# Editing a nanobody against the toxin RelE

The target is RelE from Methanosarcina, the toxin of a toxin-antitoxin addiction module. Its binding site combines helices and a strand, with hydrophobic side chains bordered by polar and charged ones.

Target sequence: MTDAYDLIFSDAFISSVKRIQKKDKKLYDSIKHKASEIVNNPYRYKNLRYDMSGLSRVHIGHFVLSFSIDEDTKTVTFEDFEHHDNAY

Starting nanobody: QVQLVESGGGSVQAGGSLRLSCAASGKTDTIQTFGWFRQAPGKEREGVAALYVATGFTYYADSVKGRFTVSLDNAKNTVYLQMNSLKPEDTALYYCAAAKYSTNGLLDEAKVDYWGQGTQVTVSA

Predicted complex (target, then binder):
Amino acid sequence: MTDAYDLIFSDAFISSVKRIQKKDKKLYDSIKHKASEIVNNPYRYKNLRYDMSGLSRVHIGHFVLSFSIDEDTKTVTFEDFEHHDNAY
Amino acid sequence: QVQLVESGGGSVQAGGSLRLSCAASGKTDTIQTFGWFRQAPGKEREGVAALYVATGFTYYADSVKGRFTVSLDNAKNTVYLQMNSLKPEDTALYYCAAAKYSTNGLLDEAKVDYWGQGTQVTVSA
């Protein structure tokens, strides 16, 4: 059995996902799908570009999903999901 | 405390469908993840599906992907497992499970906080 990564959702991420779930089902489904891909293939995503905050980022349309992968604790933390203009 | 009560089990021929329900009561606001497990005769109990309450994200065992769907009705604190295209190998005692932790996939059986009593699903060839 492969080691499973623990999963942490920040309050900011949860709040954004809940708003989007109510307003845009297609975007919500895209977030859910991408989050599952990251968790199921964390090694593939651990080498994405770092910024100065140490977060990995992927784009979903005009939005940015920000997350970190801690290999020592085997933990993926989803930190934020926000519009590209507000990501920094 | 949380109580979990399953229902909806039964017998069906291969290719058929069943919908399991799991009503949660008690201090359900402490639950972060719901899951479904199953145990076939002579086998160890295995995780089948999980749902993270805060986001609605779902996870499935490879053997049931595309055929089973887990969902939650927050207003009723009831978790469902829609089982389509059933196969004889799906025959098992199905358990509802709940945990106070989040997960990156199916629940770890050792970390489940609350179990239901189980409901039997039998799929004949």

All structures and binding outcomes here are computed rather than measured. Numbering runs sequentially along each chain, not by an antibody scheme, and residues belong to the binder unless labelled as the target's.

Initially, in the CDR2 loop, Ala54 rests on target Ile14, Thr55 on target Val17, and Phe57 among target Phe9, Phe13, Ile31, Lys32 and Ala35. In CDR3, Asn104 meets target Tyr5, Leu7 and Val39. Each mutant is made from, and compared with, the best design so far, called the reference.

## 1. T55S and G56A

Predicted binding by the T55S, G56A mutant trails that of the reference. Thr55 packs against target Val17 and has a backbone hydrogen bond to target Tyr28, while Gly56 grazes target Tyr28 and Lys32. The mutant cannot be placed reliably, so either the lost methyl or the added one could be responsible. Both edits are dropped.

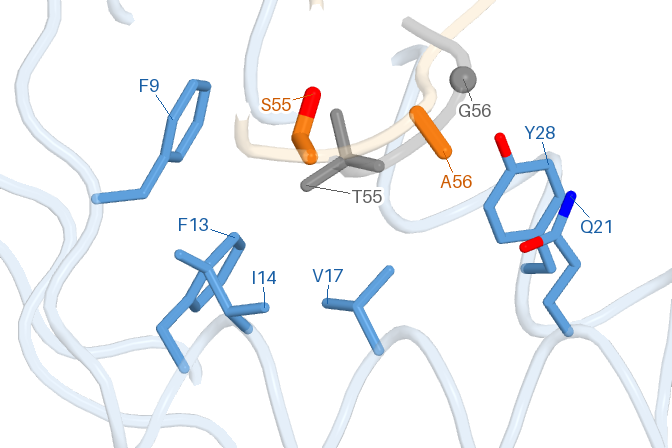
T55S and G56A, with old side chains gray, new ones orange, and target residues including Val17 and Tyr28 blue. Here and below, any dashes link polar atoms that lie close in one sampled model; a bond that most other predictions lack is treated as absent in the text.

## 2. T55D and F57M

The binding prediction for T55D with F57M is a loss. No dependable pose emerges. Aspartate brings charge to a hydrophobic patch and methionine replaces a well-packed ring, so either may hurt. The reference stands.

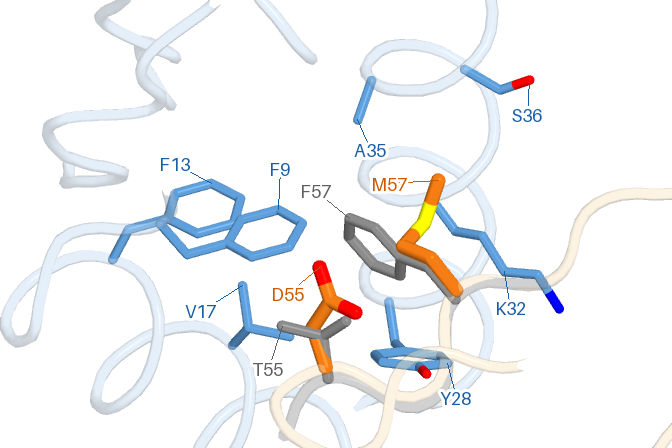
T55D and F57M laid onto the earlier pose, near target Phe9, Val17 and Tyr28.

## 3. T55I

The binder is changed by T55I, with no net effect on modelled binding. Isoleucine keeps the backbone bond to target Tyr28 and packs against target Phe9 and Ile14 instead of Val17. The threonine hydroxyl thus seems dispensable, but Thr55 stays.

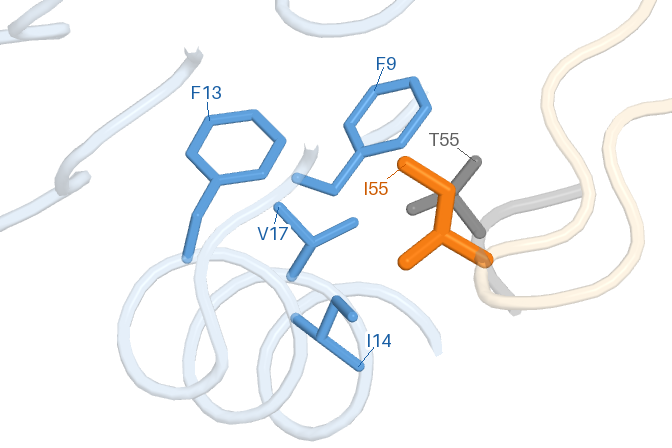
T55I beside target Phe9, Phe13, Ile14 and Val17.

## 4. A54G and D108I

It would seem that A54G with D108I leaves predicted affinity higher. Gly54 only brushes target Ile14 and Lys18, and position 108 has no steady contact before or after. However, backbone hydrogen bonds appear from Gly56 to target Tyr28, Thr58 to target Lys32, and Ser102 to target Leu7. Glycine may let the loop settle closer, though neither edit is tested alone. Both enter the reference.

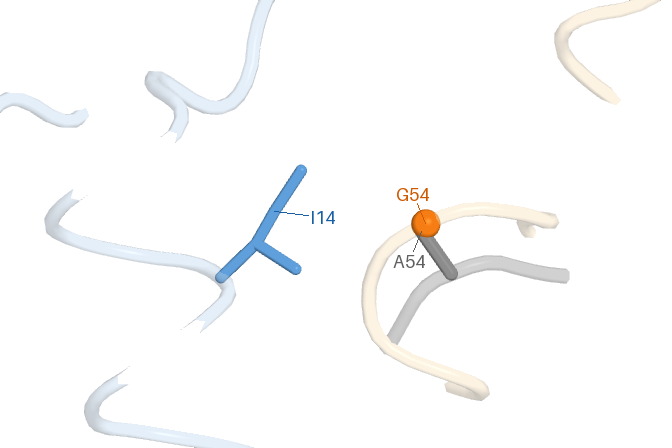
A54G beside target Ile14.

## 5. T55E and K111Y

T55E and K111Y, placed in the reference, shift computed binding very unfavorably. Thr55 now sits against target Phe9, Phe13 and Val17, poor partners for a carboxylate, and tyrosine cannot reproduce Lys111's salt bridge to target Asp6. Either could matter, since the mutant has no trustworthy pose. Neither is kept.

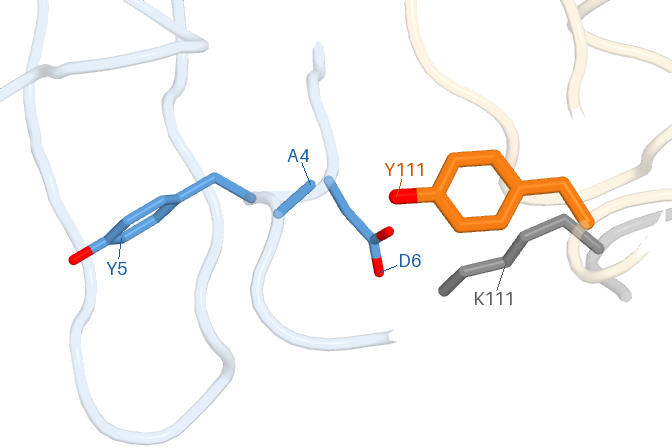
K111Y laid onto the earlier pose, near target Ala4, Tyr5 and Asp6.

## 6. D29S and G54R

Predicted binding by the D29S, G54R mutant falls below that of the reference. Asp29, in CDR1, has no lasting contact, whereas Gly54 lies close to target Ile14 and Lys18. Arginine may be too bulky there, although the mutant's placement is uncertain. Both edits are discarded.

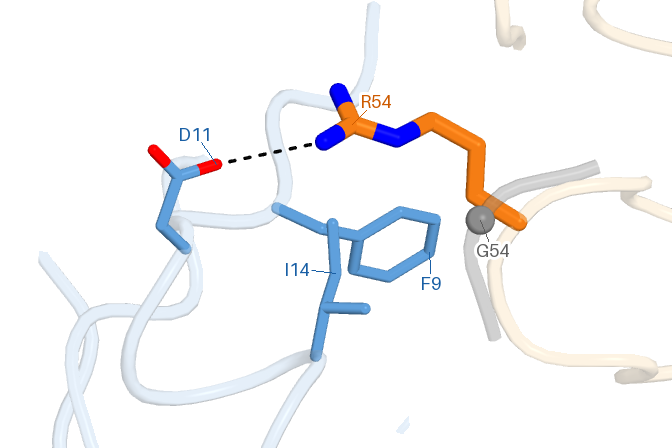
G54R near target Phe9, Asp11 and Ile14.

## 7. G54Y

The computed binding call for G54Y is a loss. Again no reliable pose results. This single edit suggests that the space beside target Ile14 disfavors a large side chain, even an uncharged one. Gly54 remains.

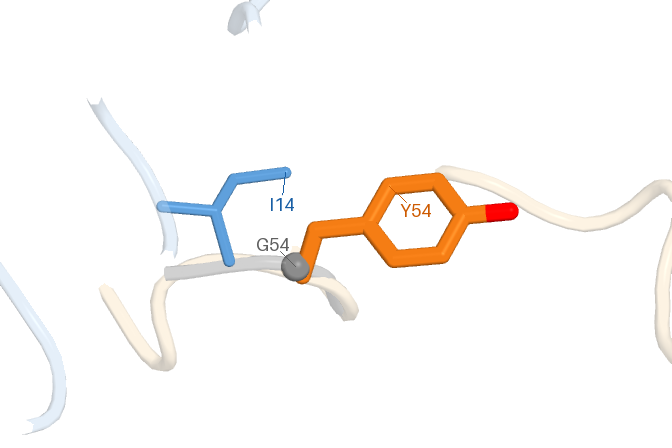
G54Y beside target Ile14.

## 8. N104G and I108D

The binder receives N104G and I108D, and predicted binding is about the same. Asn104's packing against target Val39 gives way to glancing contacts with target Tyr5, Leu7, Val39 and Asn40, while the restored Asp108 finds no steady partner. This hints that Ile108 contributes little, unless the edits offset each other. The reference is unchanged.

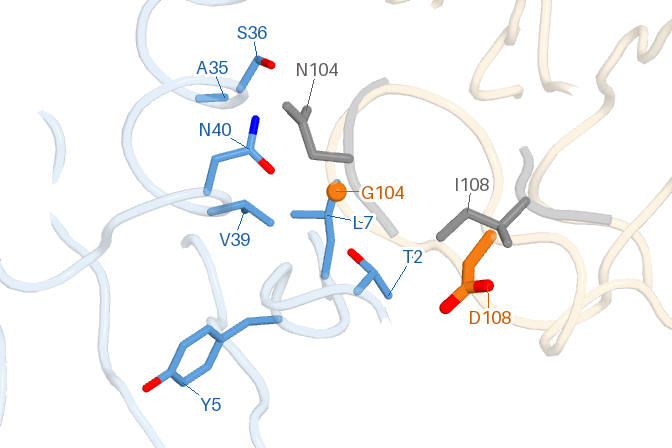
N104G and I108D, with target residues including Leu7, Val39 and Asn40.

## 9. S102Y

S102Y appears to leave modelled affinity higher. Serine's backbone hydrogen bond to target Leu7 is replaced by tyrosine packing against target Leu7 and Phe9, while Tyr52 loses its contact with that leucine. Covering these hydrophobic strand residues with a ring probably outweighs the losses. The edit is carried forward.

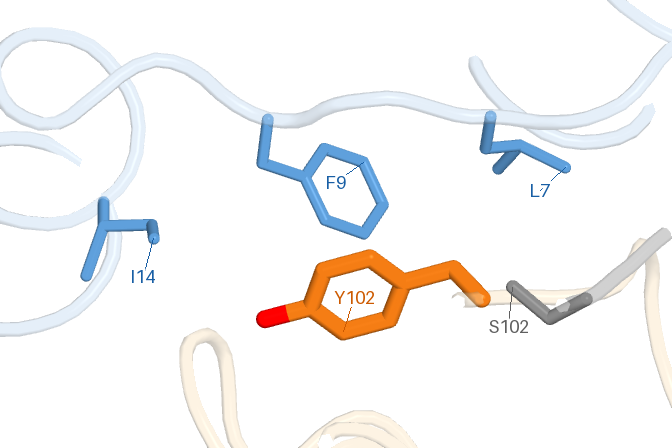
S102Y near target Leu7, Phe9 and Ile14.

## 10. N104A

N104A, placed in the reference, shifts predicted binding unfavorably. Asn104 now hydrogen-bonds to target Ser36 and Asn40; alanine retains only the packing on target Val39, though Tyr59 gains contact with target Ser36. The reference for mutant 8 lacks these bonds, which may explain why glycine is tolerated there. Asn104 stays.

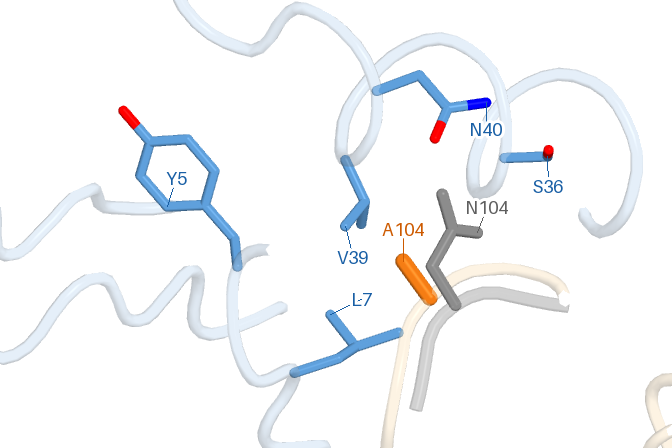
N104A near target Ser36, Val39 and Asn40.

## 11. F57Y

Computed binding by the F57Y mutant falls far behind that of the reference. Phe57 nestles among target Phe9, Val17, Tyr28, Ile31 and Lys32. The mutant cannot be positioned confidently, but a hydroxyl plausibly suits this largely nonpolar pocket poorly. The edit is rejected.

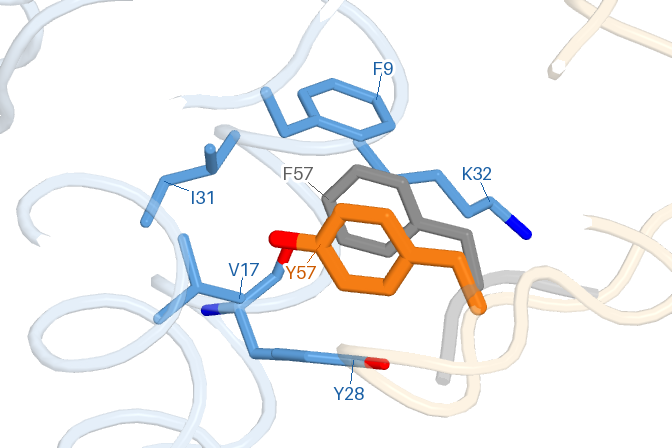
F57Y laid onto the earlier pose, among target Phe9, Val17, Tyr28, Ile31 and Lys32.

## 12. Y101R

The binding prediction for Y101R is a gain. Both side chains only skim target Asp6, so the contacts do not explain it, although attraction between opposite charges could help. Arg101 joins the reference.

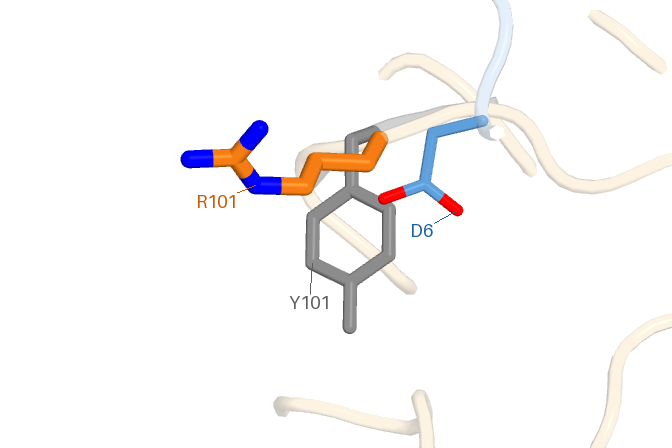
Y101R beside target Asp6.

## 13. N104A

The updated reference is changed by N104A, and modelled binding is impaired. The hydrogen bonds to target Ser36 and Asn40 vanish. Phe57 gains contact with target Phe13, and Tyr59 with target Ser36 and the target Lys32 backbone, apparently without compensating. The edit is dropped.

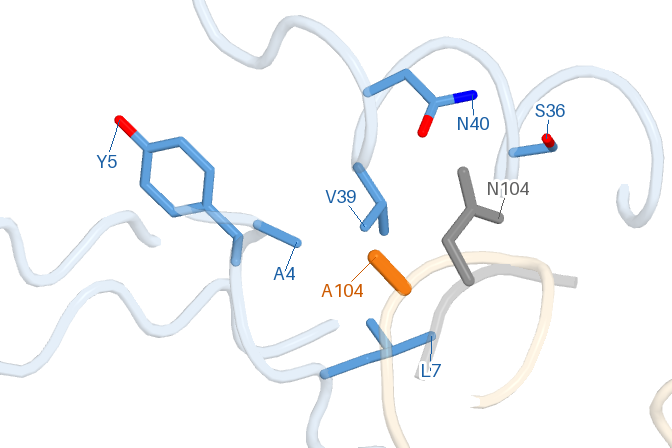
N104A with target Leu7, Ser36, Val39 and Asn40.

## 14. T103I and A110S

It would seem that T103I with A110S raises predicted affinity. Thr103 grazes target Asp6 and Leu7, Ile103 grazes only the leucine, and position 110 has no persistent contact. Lys111 also loses its salt bridge to target Asp6. The contacts leave the gain unexplained, and both edits are kept.

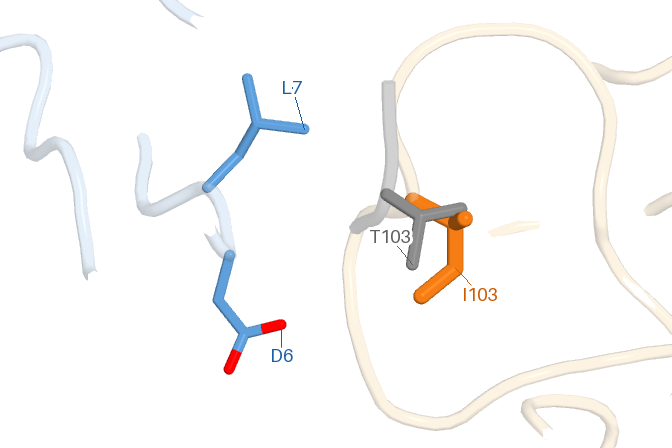
T103I beside target Asp6 and Leu7.

## 15. A99G

A99G, introduced into the reference, shifts computed binding unfavorably. Neither residue steadily touches the target, and Tyr102 even gains a backbone bond to target Leu7. The cause may be indirect, such as glycine loosening the base of CDR3. Ala99 remains.

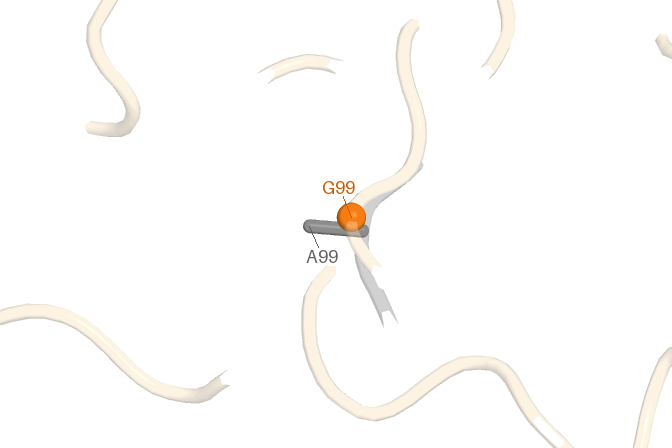
A99G, with no target residue close enough to draw.

## 16. F57Y

Predicted binding by the F57Y mutant trails the current reference by a wide margin. Tyr57 hydrogen-bonds to the backbone of target Tyr28 and Lys32 but loses packing with target Phe9 and Ile31, while Thr55 loses target Phe13. Polar contacts regained by Tyr102 and Lys111 do not rescue it, suggesting that hydrophobic fit matters more. Phe57 stays.

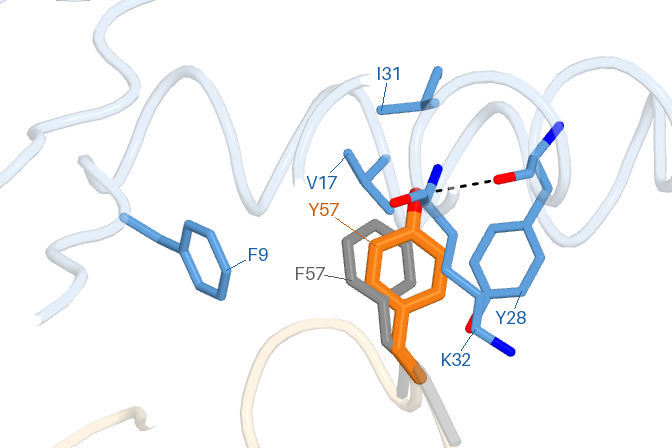
F57Y among target Phe9, Val17, Tyr28, Ile31 and Lys32.

## 17. N104A

The computed binding call for N104A in this reference is a large loss. Alanine still touches target Val39 but cannot hydrogen-bond to target Ser36 or Asn40. Added contacts from Tyr59 and Tyr102 seem no substitute for the amide, which is retained.

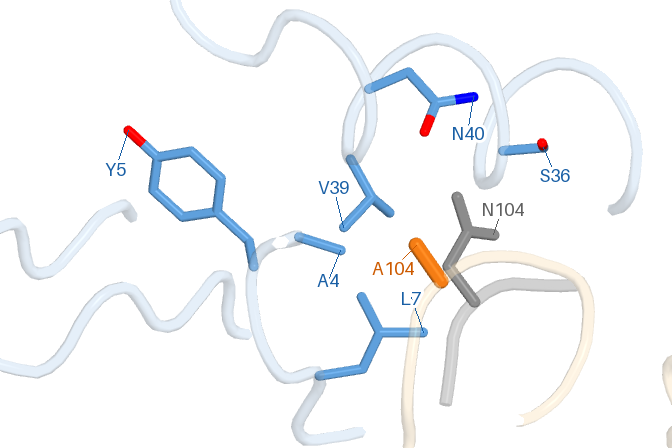
N104A near target Tyr5, Ser36, Val39 and Asn40.

## 18. D29S

The binder is changed by D29S, with no net effect on predicted binding. Neither side chain holds a target contact, and the neutral result points to G54R as the likely liability in mutant 6. Asp29 stays.

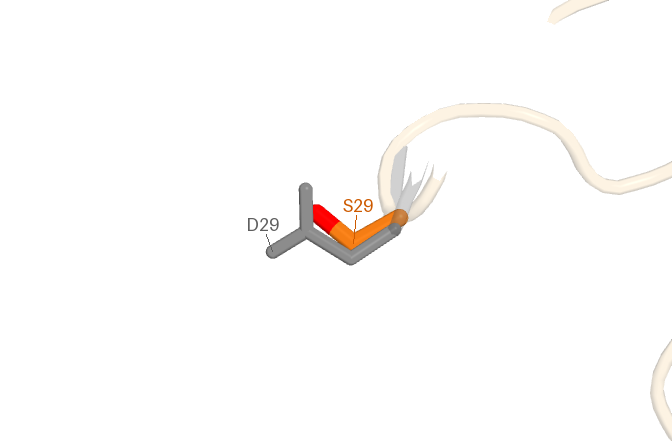
D29S, with no target residue near enough to show.

## What the target wants

The best design carries A54G, Y101R, S102Y, T103I, D108I and A110S. Its predicted binding is far better than the starting design's, with moderate confidence in the modelled interface.

Final sequence: QVQLVESGGGSVQAGGSLRLSCAASGKTDTIQTFGWFRQAPGKEREGVAALYVGTGFTYYADSVKGRFTVSLDNAKNTVYLQMNSLKPEDTALYYCAAAKRYINGLLIESKVDYWGQGTQVTVSA

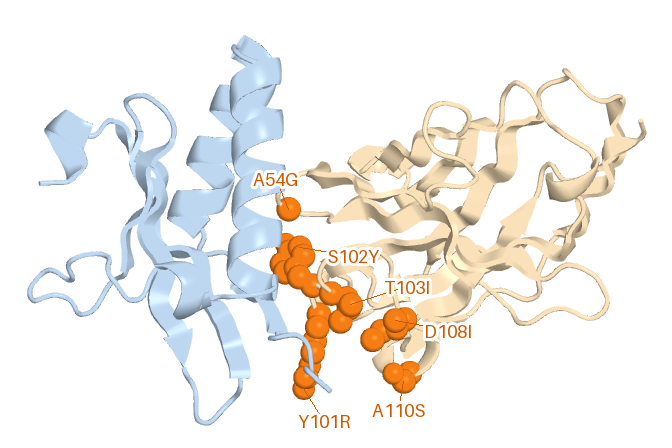
The final complex, with the target pale blue, the binder pale orange, and side chains differing from the start as orange spheres.

In CDR2, the predictions favor phenylalanine at 57 for the pocket around target Phe9 and Ile31, an uncharged, branched residue at 55, and a very small one at 54. Backbone hydrogen bonds to target Tyr28 and Lys32 secure this loop, flanked by packing from Tyr52 and Tyr59.

In CDR3, they favor an aromatic ring at 102 over target Leu7 and Phe9, asparagine at 104 for target Ser36 and Asn40, and arginine at 101, which forms a salt bridge with target Asp6 in the final model.

They disfavor bulk at 54, a ring hydroxyl at 57, glycine at 99 and alanine at 104. Acidic residues at 55 also look unfavorable, although that evidence comes only from paired edits.